User: This site sets a mixed chemical problem. The target offers a broad greasy surface rich in aromatics (Phe40, Phe88, Phe103, Phe147, Trp150, Trp158), but charged residues such as Asp53, Asp55, Arg75 and Lys91 interrupt it. A binder has to cover the first without stranding the second. The target is a polymerase beta nucleotidyltransferase domain-containing protein from Bacteria, and the binder is a 72-residue minibinder.
Target sequence: MPEGSSNNGRKKKEKKEVLRPLVHSLREALGENLVALVLFGSRARGERRRASDWDIFVLARSLPDSPMKRYGRLRSLSKEEPEGGVSFLAKTQTEFEEGFPSFYLDLALDGVILYDSDGYMDSKLRRIREIIKETGLKRERIPGGFFWDWKKYPGPDWEIRWKGFEVGG
Starting binder: MEADIEFLPDMSREEKIKFAKLQYMSMDNPKGQLPKVSYKEDPDDPDILLLIVLYLKKDGKIGKEVIKVSLK

This is the structural model for those sequences.
């Protein structure tokens, strides 16, 4: 069924415009400590949700040790929040490179880069997309979200990390 | 099973829920490979959040874990 194509063409820029005051505040406060800001979650995917908050991934060189203190600091720097509110997830650059949680797979497909020091984040998201291709994982829509499943099960001795996809045996 | 998550004293309930979900989601392989995390409130206890973790096990099957988080 064709829908009316009144796709108001202007939606592609609106996310960045809505978040511009937040990005400005974080860049000003964090300076060279800030490595990247990435919008993720349902807002990044363009999905219509009433109570959706804006999910922001913050990558910095240095952050407080406690996740609670990271949240508190970032919340205090966020003077003008968009409608729906903002949720922060923050990692140091070292932490980002040490592990490979499944969250990164979604970040690479959906993420909208809001700030990127020297192209670091763009390069990392491209690398994650390459790794996804190596694995043959596919993302399937399920009630309530998405799930990553094997298109072709590789056996039990697989590993996924920044270095790539490996199957031993 | 329970998770021990610290909150700021002035976090609202909504903030606590979002914070807890994101912290657990961002952990490297908390219950196995490739987890998906969702949540629901415990219908019998307003101070308990249930984190529902679906994950892809090494044998290719889907596992499920329910983790209780105190919102106090």
């Amino acid at each position: 069924m064709p829908e009316g194509s009144s796709n108001n063409g202007r939606k592609k820029k609106e996310k960045k415009e809505v978040l511009r005051p937040l990005v400005h505040s974080l860049r000003e406060a964090l300076g060279e400590n800030l490595v990247a800001l990435v919008l993720f979650g349902s807002r990044a995917r363009g999905e219509r949700r009433r109570a959706s908050d804006w999910d922001i991934f913050v990558l910095a060189r240095s952050l407080p040790d406690s996740p609670m203190k990271r949240y508190g600091r970032l919340r205090s720097l966020s003077k003008e929040e968009p409608e729906g509110g903002v949720s922060f997830l923050a990692k140091t650059q070292t932490e980002f490179e040490e592990g490979f949680p499944s969250f990164y797979l979604d970040l690479a497909l959906d993420g909208v880069i809001l700030y990127d020091s020297d192209g670091y984040m763009d390069s990392k998201l491209r690398r994650i997309r390459e790794i996804i291709k190596e694995t043959g994982l596919k993302r399937e829509r399920i009630p309530g979200g998405f799930f990553w499943d094997w298109k072709k099960y590789p056996g039990p001795d697989w590993e996924i990390r920044w270095k790539g996809f490996e199957v031993g045996g | 099973m329970e998770a021990d998550i610290e909150f700021l004293p002035d976090m609202s309930r909504e903030e606590k829920i979002k914070f807890a979900k994101l912290q657990y989601m961002s952990m490297d392989n908390p219950k196995g490979q490739l987890p998906k995390v969702s949540y629901k409130e415990d219908p019998d206890d307003p101070d308990i959040l249930l984190l529902i973790v679906l994950y892809l096990k090494k044998d290719g099957k889907i596992g499920k874990e329910v983790i209780k988080v105190s919102l106090k």
How does the starting design approach the site?

Reply: In the modelled pose, helix 1 of the binder carries much of the contact. Its Phe19 lies against target Pro67, Met68 and Tyr71, while Glu15 and Lys18 form salt bridges with Arg75 and Asp53. Binder strands 1 and 2 cover the target's aromatic strands, with Leu34 near Trp158 and Leu56 against Phe147, Asp149 and Trp150. Structures and outcomes here are all computed estimates of interface quality; no experiment stands behind them.

User: In what direction, if any, would leucine 22 to phenylalanine move binding to the target?

Reply: Upward, by prediction, and the mutation is carried forward into the parent. Residue 22 sits on helix 1, where leucine meets target Phe40 and Ser87. Phenylalanine keeps both and adds Asp55, Phe88 and Leu89. The likely reason is size: a larger aromatic side chain covers more of this mostly apolar patch.

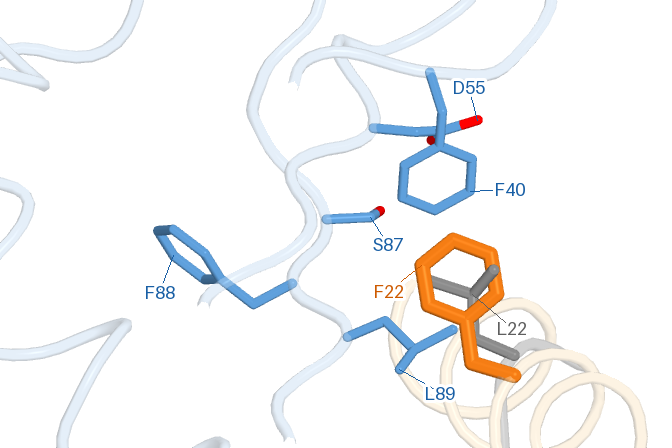
Leucine 22 to phenylalanine, with the old side chain in gray, the new one in orange and target residues Phe40, Asp55, Ser87, Phe88 and Leu89 in blue. Throughout, dashed lines are the polar contacts of just the one model drawn; the text follows the consensus of the predictions, so the two can differ.

User: What consequence does the pair proline 35 to lysine and lysine 36 to phenylalanine have for the binding of the binder to the target?

Reply: Binding is predicted to become stronger, and both mutations join the parent. They are neighbors on strand 1. Residue 35 holds the same backbone hydrogen bond to target Ser102 before and after. At 36, lysine lies along Gly145, Phe146 and Phe147, whereas phenylalanine reaches Ser102, Phe147 and Trp148. Swapping a charged chain for an aromatic one plausibly suits those aromatic neighbors, but the pair was scored together, so the gain can't be assigned to either mutation.

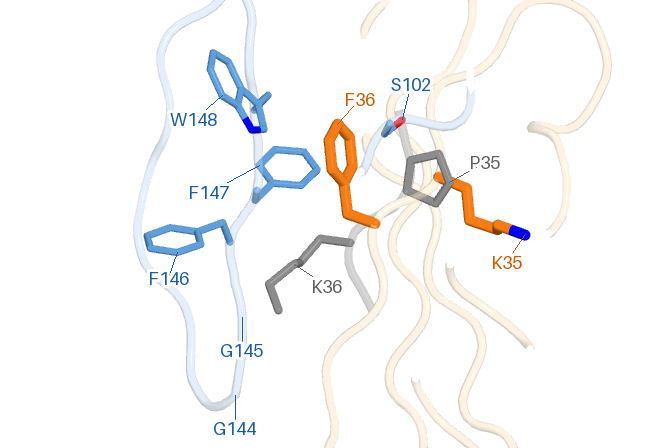
Proline 35 to lysine and lysine 36 to phenylalanine, shown with target residues Ser102, Gly144, Gly145, Phe146, Phe147 and Trp148.

User: Does leucine 56 to isoleucine turn this binder into a better or a worse binder?

Reply: Neither; the variant is predicted to be comparable, so the parent keeps leucine. Residue 56 is on strand 2, and both side chains touch target Phe147, Asp149 and Trp150. Isoleucine is as greasy as leucine and much the same size, which probably explains the small effect. The contact between binder Lys58 and target Trp158 disappears, at no evident cost.

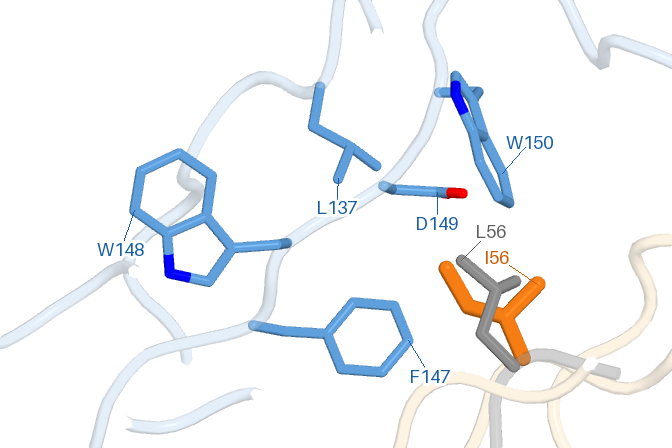
Leucine 56 to isoleucine, shown with target residues Leu137, Phe147, Trp148, Asp149 and Trp150.

User: Would leucine 8 to phenylalanine together with leucine 34 to valine be considered an affinity-maturing change?

Reply: No, the pair is predicted to erode affinity, and the parent stays as it was. Phenylalanine 8, in the N-terminal loop, actually widens its contact from target Met68 to Tyr71 and Gly72. On strand 1, leucine 34 covers Trp158 and Ile160, but valine is left with only a marginal approach to Ser102. Leucine 56 also loses Phe147. The shorter valine may be the weak point, though this pair can't prove it.

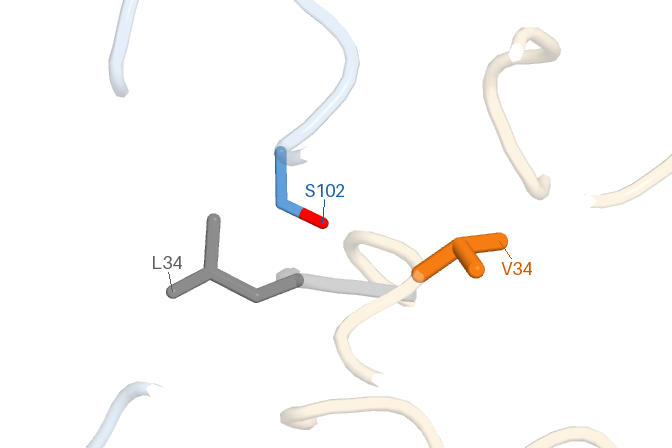
Leucine 34 to valine, with the old binder laid onto the new pose and target residue Ser102 drawn.

User: Tell me whether aspartate 28 to asparagine leaves the binder binding the target better or worse than the parent.

Reply: Better, by prediction, and asparagine 28 enters the parent. The residue lies in the loop after helix 1. Both aspartate and asparagine sit at the fringe of target Gly99, Phe100 and Pro101, with no firm contact. The mutation removes a negative charge while keeping a polar side chain of similar size, but the listed contacts don't explain the gain.

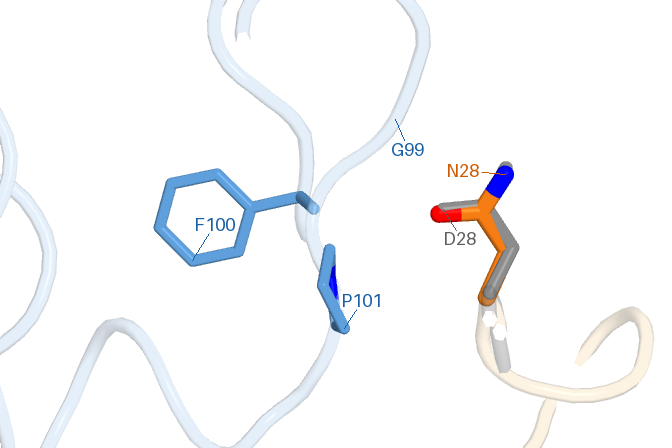
Aspartate 28 to asparagine, shown with target residues Gly99, Phe100 and Pro101.

User: In what direction, if any, would lysine 58 to arginine move binding?

Reply: No direction; predicted binding stays put, and lysine remains in the parent. In its loop, lysine 58 makes backbone hydrogen bonds to target Tyr153 and Trp158, and its side chain bonds to the backbone of Trp158. Arginine keeps the Tyr153 bond, shifts its side chain to Pro156 and gains a salt bridge with Glu159. Both are positively charged, and the new contacts may simply offset the lost ones.

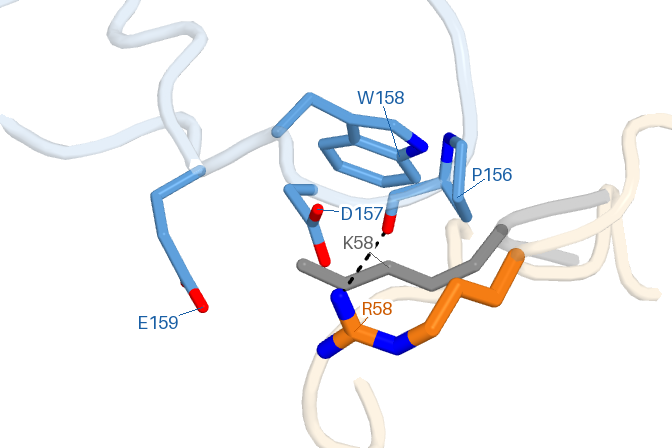
Lysine 58 to arginine, shown with target residues Pro156, Asp157, Trp158 and Glu159.

User: What consequence does methionine 25 to glutamate have for binding?

Reply: None of note; binding is predicted to be about unchanged, and the parent keeps methionine. This helix 1 residue rests against target Phe103, and glutamate still does. The new negative charge comes close to target Asp106, an unfavorable pairing, and binder Lys21 loses its side-chain hydrogen bond to the backbone of Gly144. That neither shows in the outcome suggests this position bears little of the load.

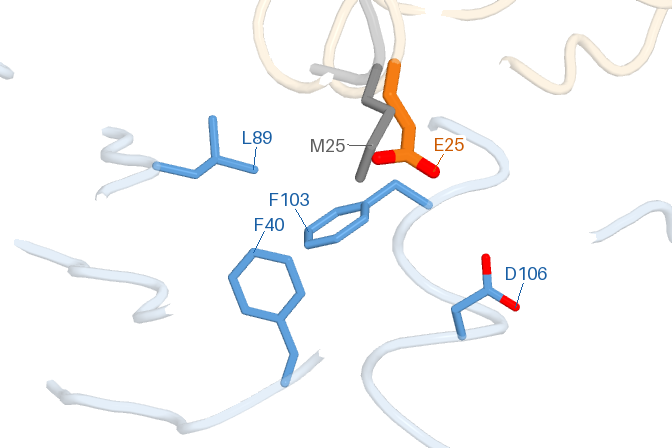
Methionine 25 to glutamate, shown with target residues Phe40, Leu89, Phe103 and Asp106.

User: And methionine 25 to isoleucine: does it make a better or a worse binder?

Reply: Neither; the prediction is again a comparable binder, and methionine stays. Isoleucine retains Phe103 and adds Leu89, while Lys58 picks up contact with Trp158. Those additions bring no predicted gain, which fits the tolerance seen with glutamate.

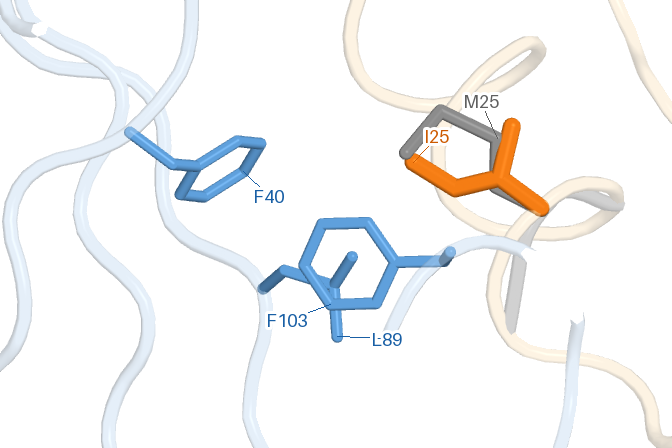
Methionine 25 to isoleucine, shown with target residues Phe40, Leu89 and Phe103.

User: Would phenylalanine 36 to glycine count as affinity-maturing?

Reply: No, it is predicted to erode affinity, so phenylalanine 36 is retained. In the parent this strand 1 side chain covers target Ser102, Phe147 and Trp148. Glycine has no side chain to do that and only grazes Phe146 and Phe147. Binder Asn29 also loses its hydrogen bonds to Ser102 and to the backbone of Phe100. New contacts from Lys58 and Asp59 don't make up the difference. As a single mutation, this isolates the value of a large side chain here over none at all.

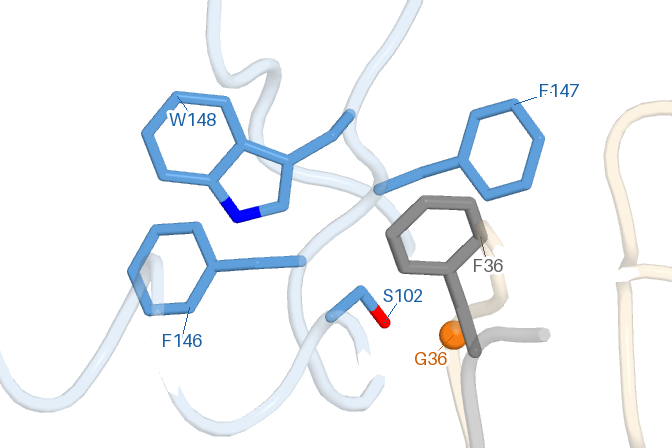
Phenylalanine 36 to glycine, shown with target residues Ser102, Phe146, Phe147 and Trp148.

User: Does the pair glycine 32 to methionine and serine 38 to tyrosine leave the binder better or worse than the parent?

Reply: Neither; predicted binding looks about equal, and the parent is unchanged. Glycine 32, in a loop, has only a glancing approach to target Trp158, and methionine finds no steady partner. On strand 1, serine 38 touches Ile142 and Gly144 and bonds to the backbone of Pro143; tyrosine gives all of that up. Hydrogen bonds from Lys21 and Asn29 go too, while Glu6, Met25 and Gln33 gain contacts. Perhaps these changes balance out, but the contacts don't settle it.

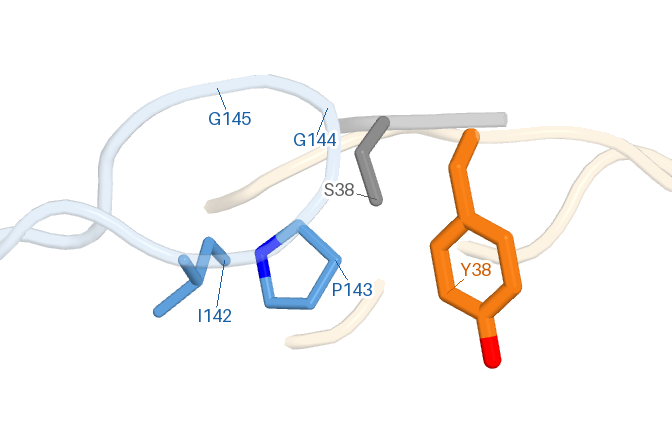
Serine 38 to tyrosine, shown with target residues Ile142, Pro143, Gly144 and Gly145.

User: In what direction would leucine 34 to valine with serine 38 to valine move binding?

Reply: Downward, and by a large margin in the prediction; the parent stays. Leucine 34 spans target Leu137, Trp158 and Ile160. Valine 34 loses all three, leaving a backbone hydrogen bond to Ser102. Valine 38 keeps Gly144 but drops Ile142 and the bond to the backbone of Pro143. Lost reach at 34 is a plausible cause, since valine is shorter, but the two mutations aren't separated, and hydrogen bonds from Lys21 and Asn29 vanish as well.

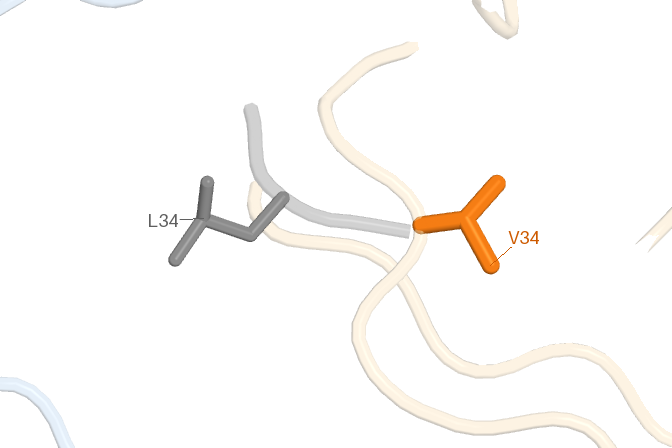
Leucine 34 to valine, with the old binder laid onto the new pose and no target residue close enough to be drawn.

User: What consequence does phenylalanine 19 to tyrosine, combined with glutamine 33 to methionine, have for binding?

Reply: None to speak of; binding is predicted to be about the same, and neither mutation is kept. On helix 1, tyrosine 19 preserves the contacts with target Pro67, Met68 and Tyr71 and adds a side-chain hydrogen bond to the backbone of Met68. Residue 33, in a loop, stays at the margin of Trp158 either way. Tyrosine keeps the aromatic ring, which probably explains why the contacts survive.

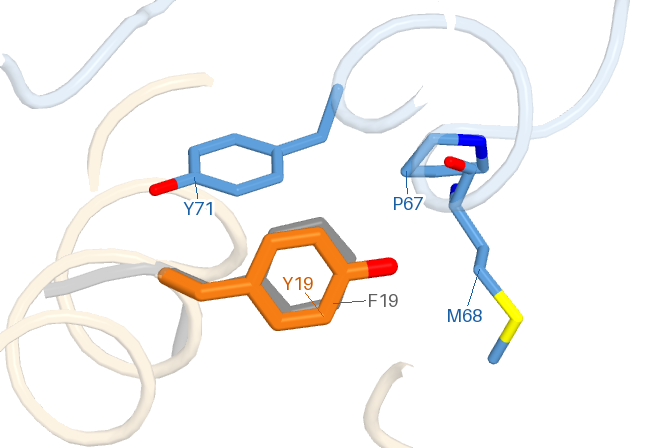
Phenylalanine 19 to tyrosine, shown with target residues Pro67, Met68 and Tyr71.

User: Does leucine 56 to asparagine make a better or a worse binder?

Reply: A worse one, by prediction, so leucine 56 stays. Asparagine keeps target Phe147 but loses Asp149 and Trp150. A polar side chain is likely a poor match for this aromatic surface, whereas isoleucine at the same position held every contact and scored level. Hydrogen bonds from Lys21, Asn29 and Ser38 are lost too, despite new contacts from Glu6, Met25 and Asn28.

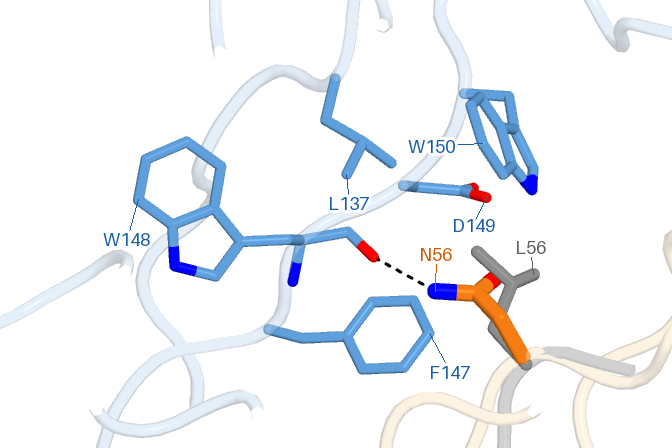
Leucine 56 to asparagine, shown with target residues Leu137, Phe147, Trp148, Asp149 and Trp150.

User: Would serine 26 to glutamate plus lysine 58 to valine be considered affinity-maturing?

Reply: No, the pair is predicted to erode affinity, and the parent holds. Glutamate 26, on helix 1, keeps the backbone hydrogen bond to target Lys91 but loses Leu89, which Met25 now touches. Valine 58 keeps the backbone bond to Tyr153 and meets Pro156, but both hydrogen bonds to Trp158 are gone. Valine's side chain can't hydrogen bond, which may contribute; the share of each mutation is unknown.

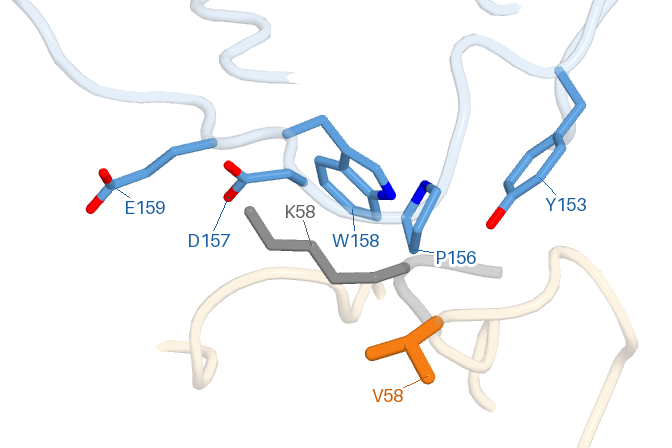
Lysine 58 to valine, shown with target residues Tyr153, Pro156, Asp157, Trp158 and Glu159.

User: Is the binder better or worse than the parent with leucine 34 to glutamine and serine 38 to alanine?

Reply: Worse, by prediction, and the parent stands. Glutamine 34 hovers near target Ser102, Leu105, Leu137, Trp148, Trp158 and Ile160 without firm contact, where leucine holds Leu137, Trp158 and Ile160. Alanine 38 loses Ile142 and the bond to the backbone of Pro143. A polar chain at 34 probably suits this greasy pocket poorly, but the alanine may share the blame.

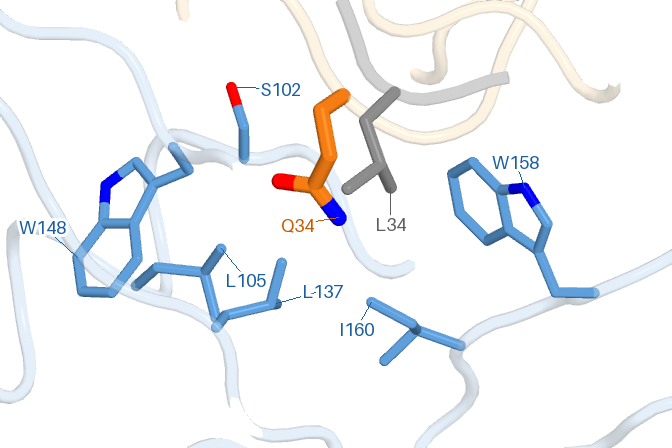
Leucine 34 to glutamine, shown with target residues Ser102, Leu105, Leu137, Trp148, Trp158 and Ile160.

User: Which design is the overall best, and how does it compare with the start?

Reply: It is the parent carrying phenylalanine 22, asparagine 28, lysine 35 and phenylalanine 36, predicted to be far better than the starting design.
Final binder: MEADIEFLPDMSREEKIKFAKFQYMSMNNPKGQLKFVSYKEDPDDPDILLLIVLYLKKDGKIGKEVIKVSLK

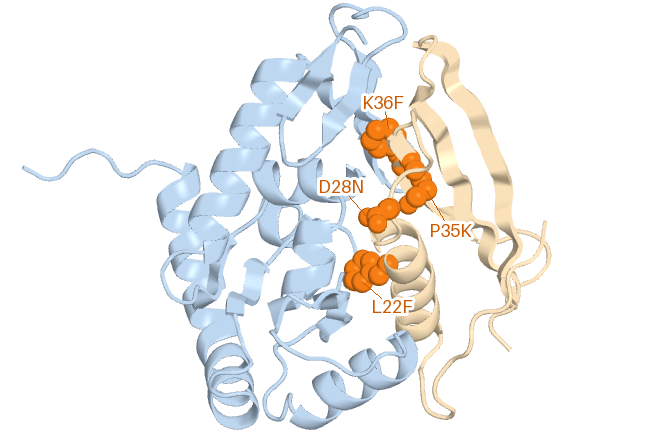
The whole final complex, with the target in pale blue, the binder in pale orange and the side chains that differ from the start as orange spheres.

User: What, then, does this target want from a binder?

Reply: The predictions favor large apolar side chains facing its aromatic surface. Position 22 gains from phenylalanine over leucine. Position 36 favors phenylalanine over glycine; its advantage over lysine is less certain, because proline 35 changed at the same time. Position 56 accepts leucine or isoleucine but not asparagine. Leucine looks best at 34, since valine and glutamine appear only in weaker variants, though always with a second mutation.

Elsewhere there is more freedom. Position 25 tolerates methionine, isoleucine or glutamate, and 19 seems content with either aromatic ring tried. Position 58 takes lysine or arginine, while valine is doubtful. Asparagine is favored over aspartate at 28, for reasons the contacts don't reveal. Serine 38 makes good contacts, yet one variant without them scores level, so its importance is open.

The salt bridges from Asp10 and Glu15 to target Arg75, and from Lys18 to Asp53 and Asp55, persist in the final model. No variant tests them, but keeping them is sensible charge matching. The main thing to avoid is a small or polar side chain where the binder should cover Phe147, Trp148 and Trp150, and probably Trp158.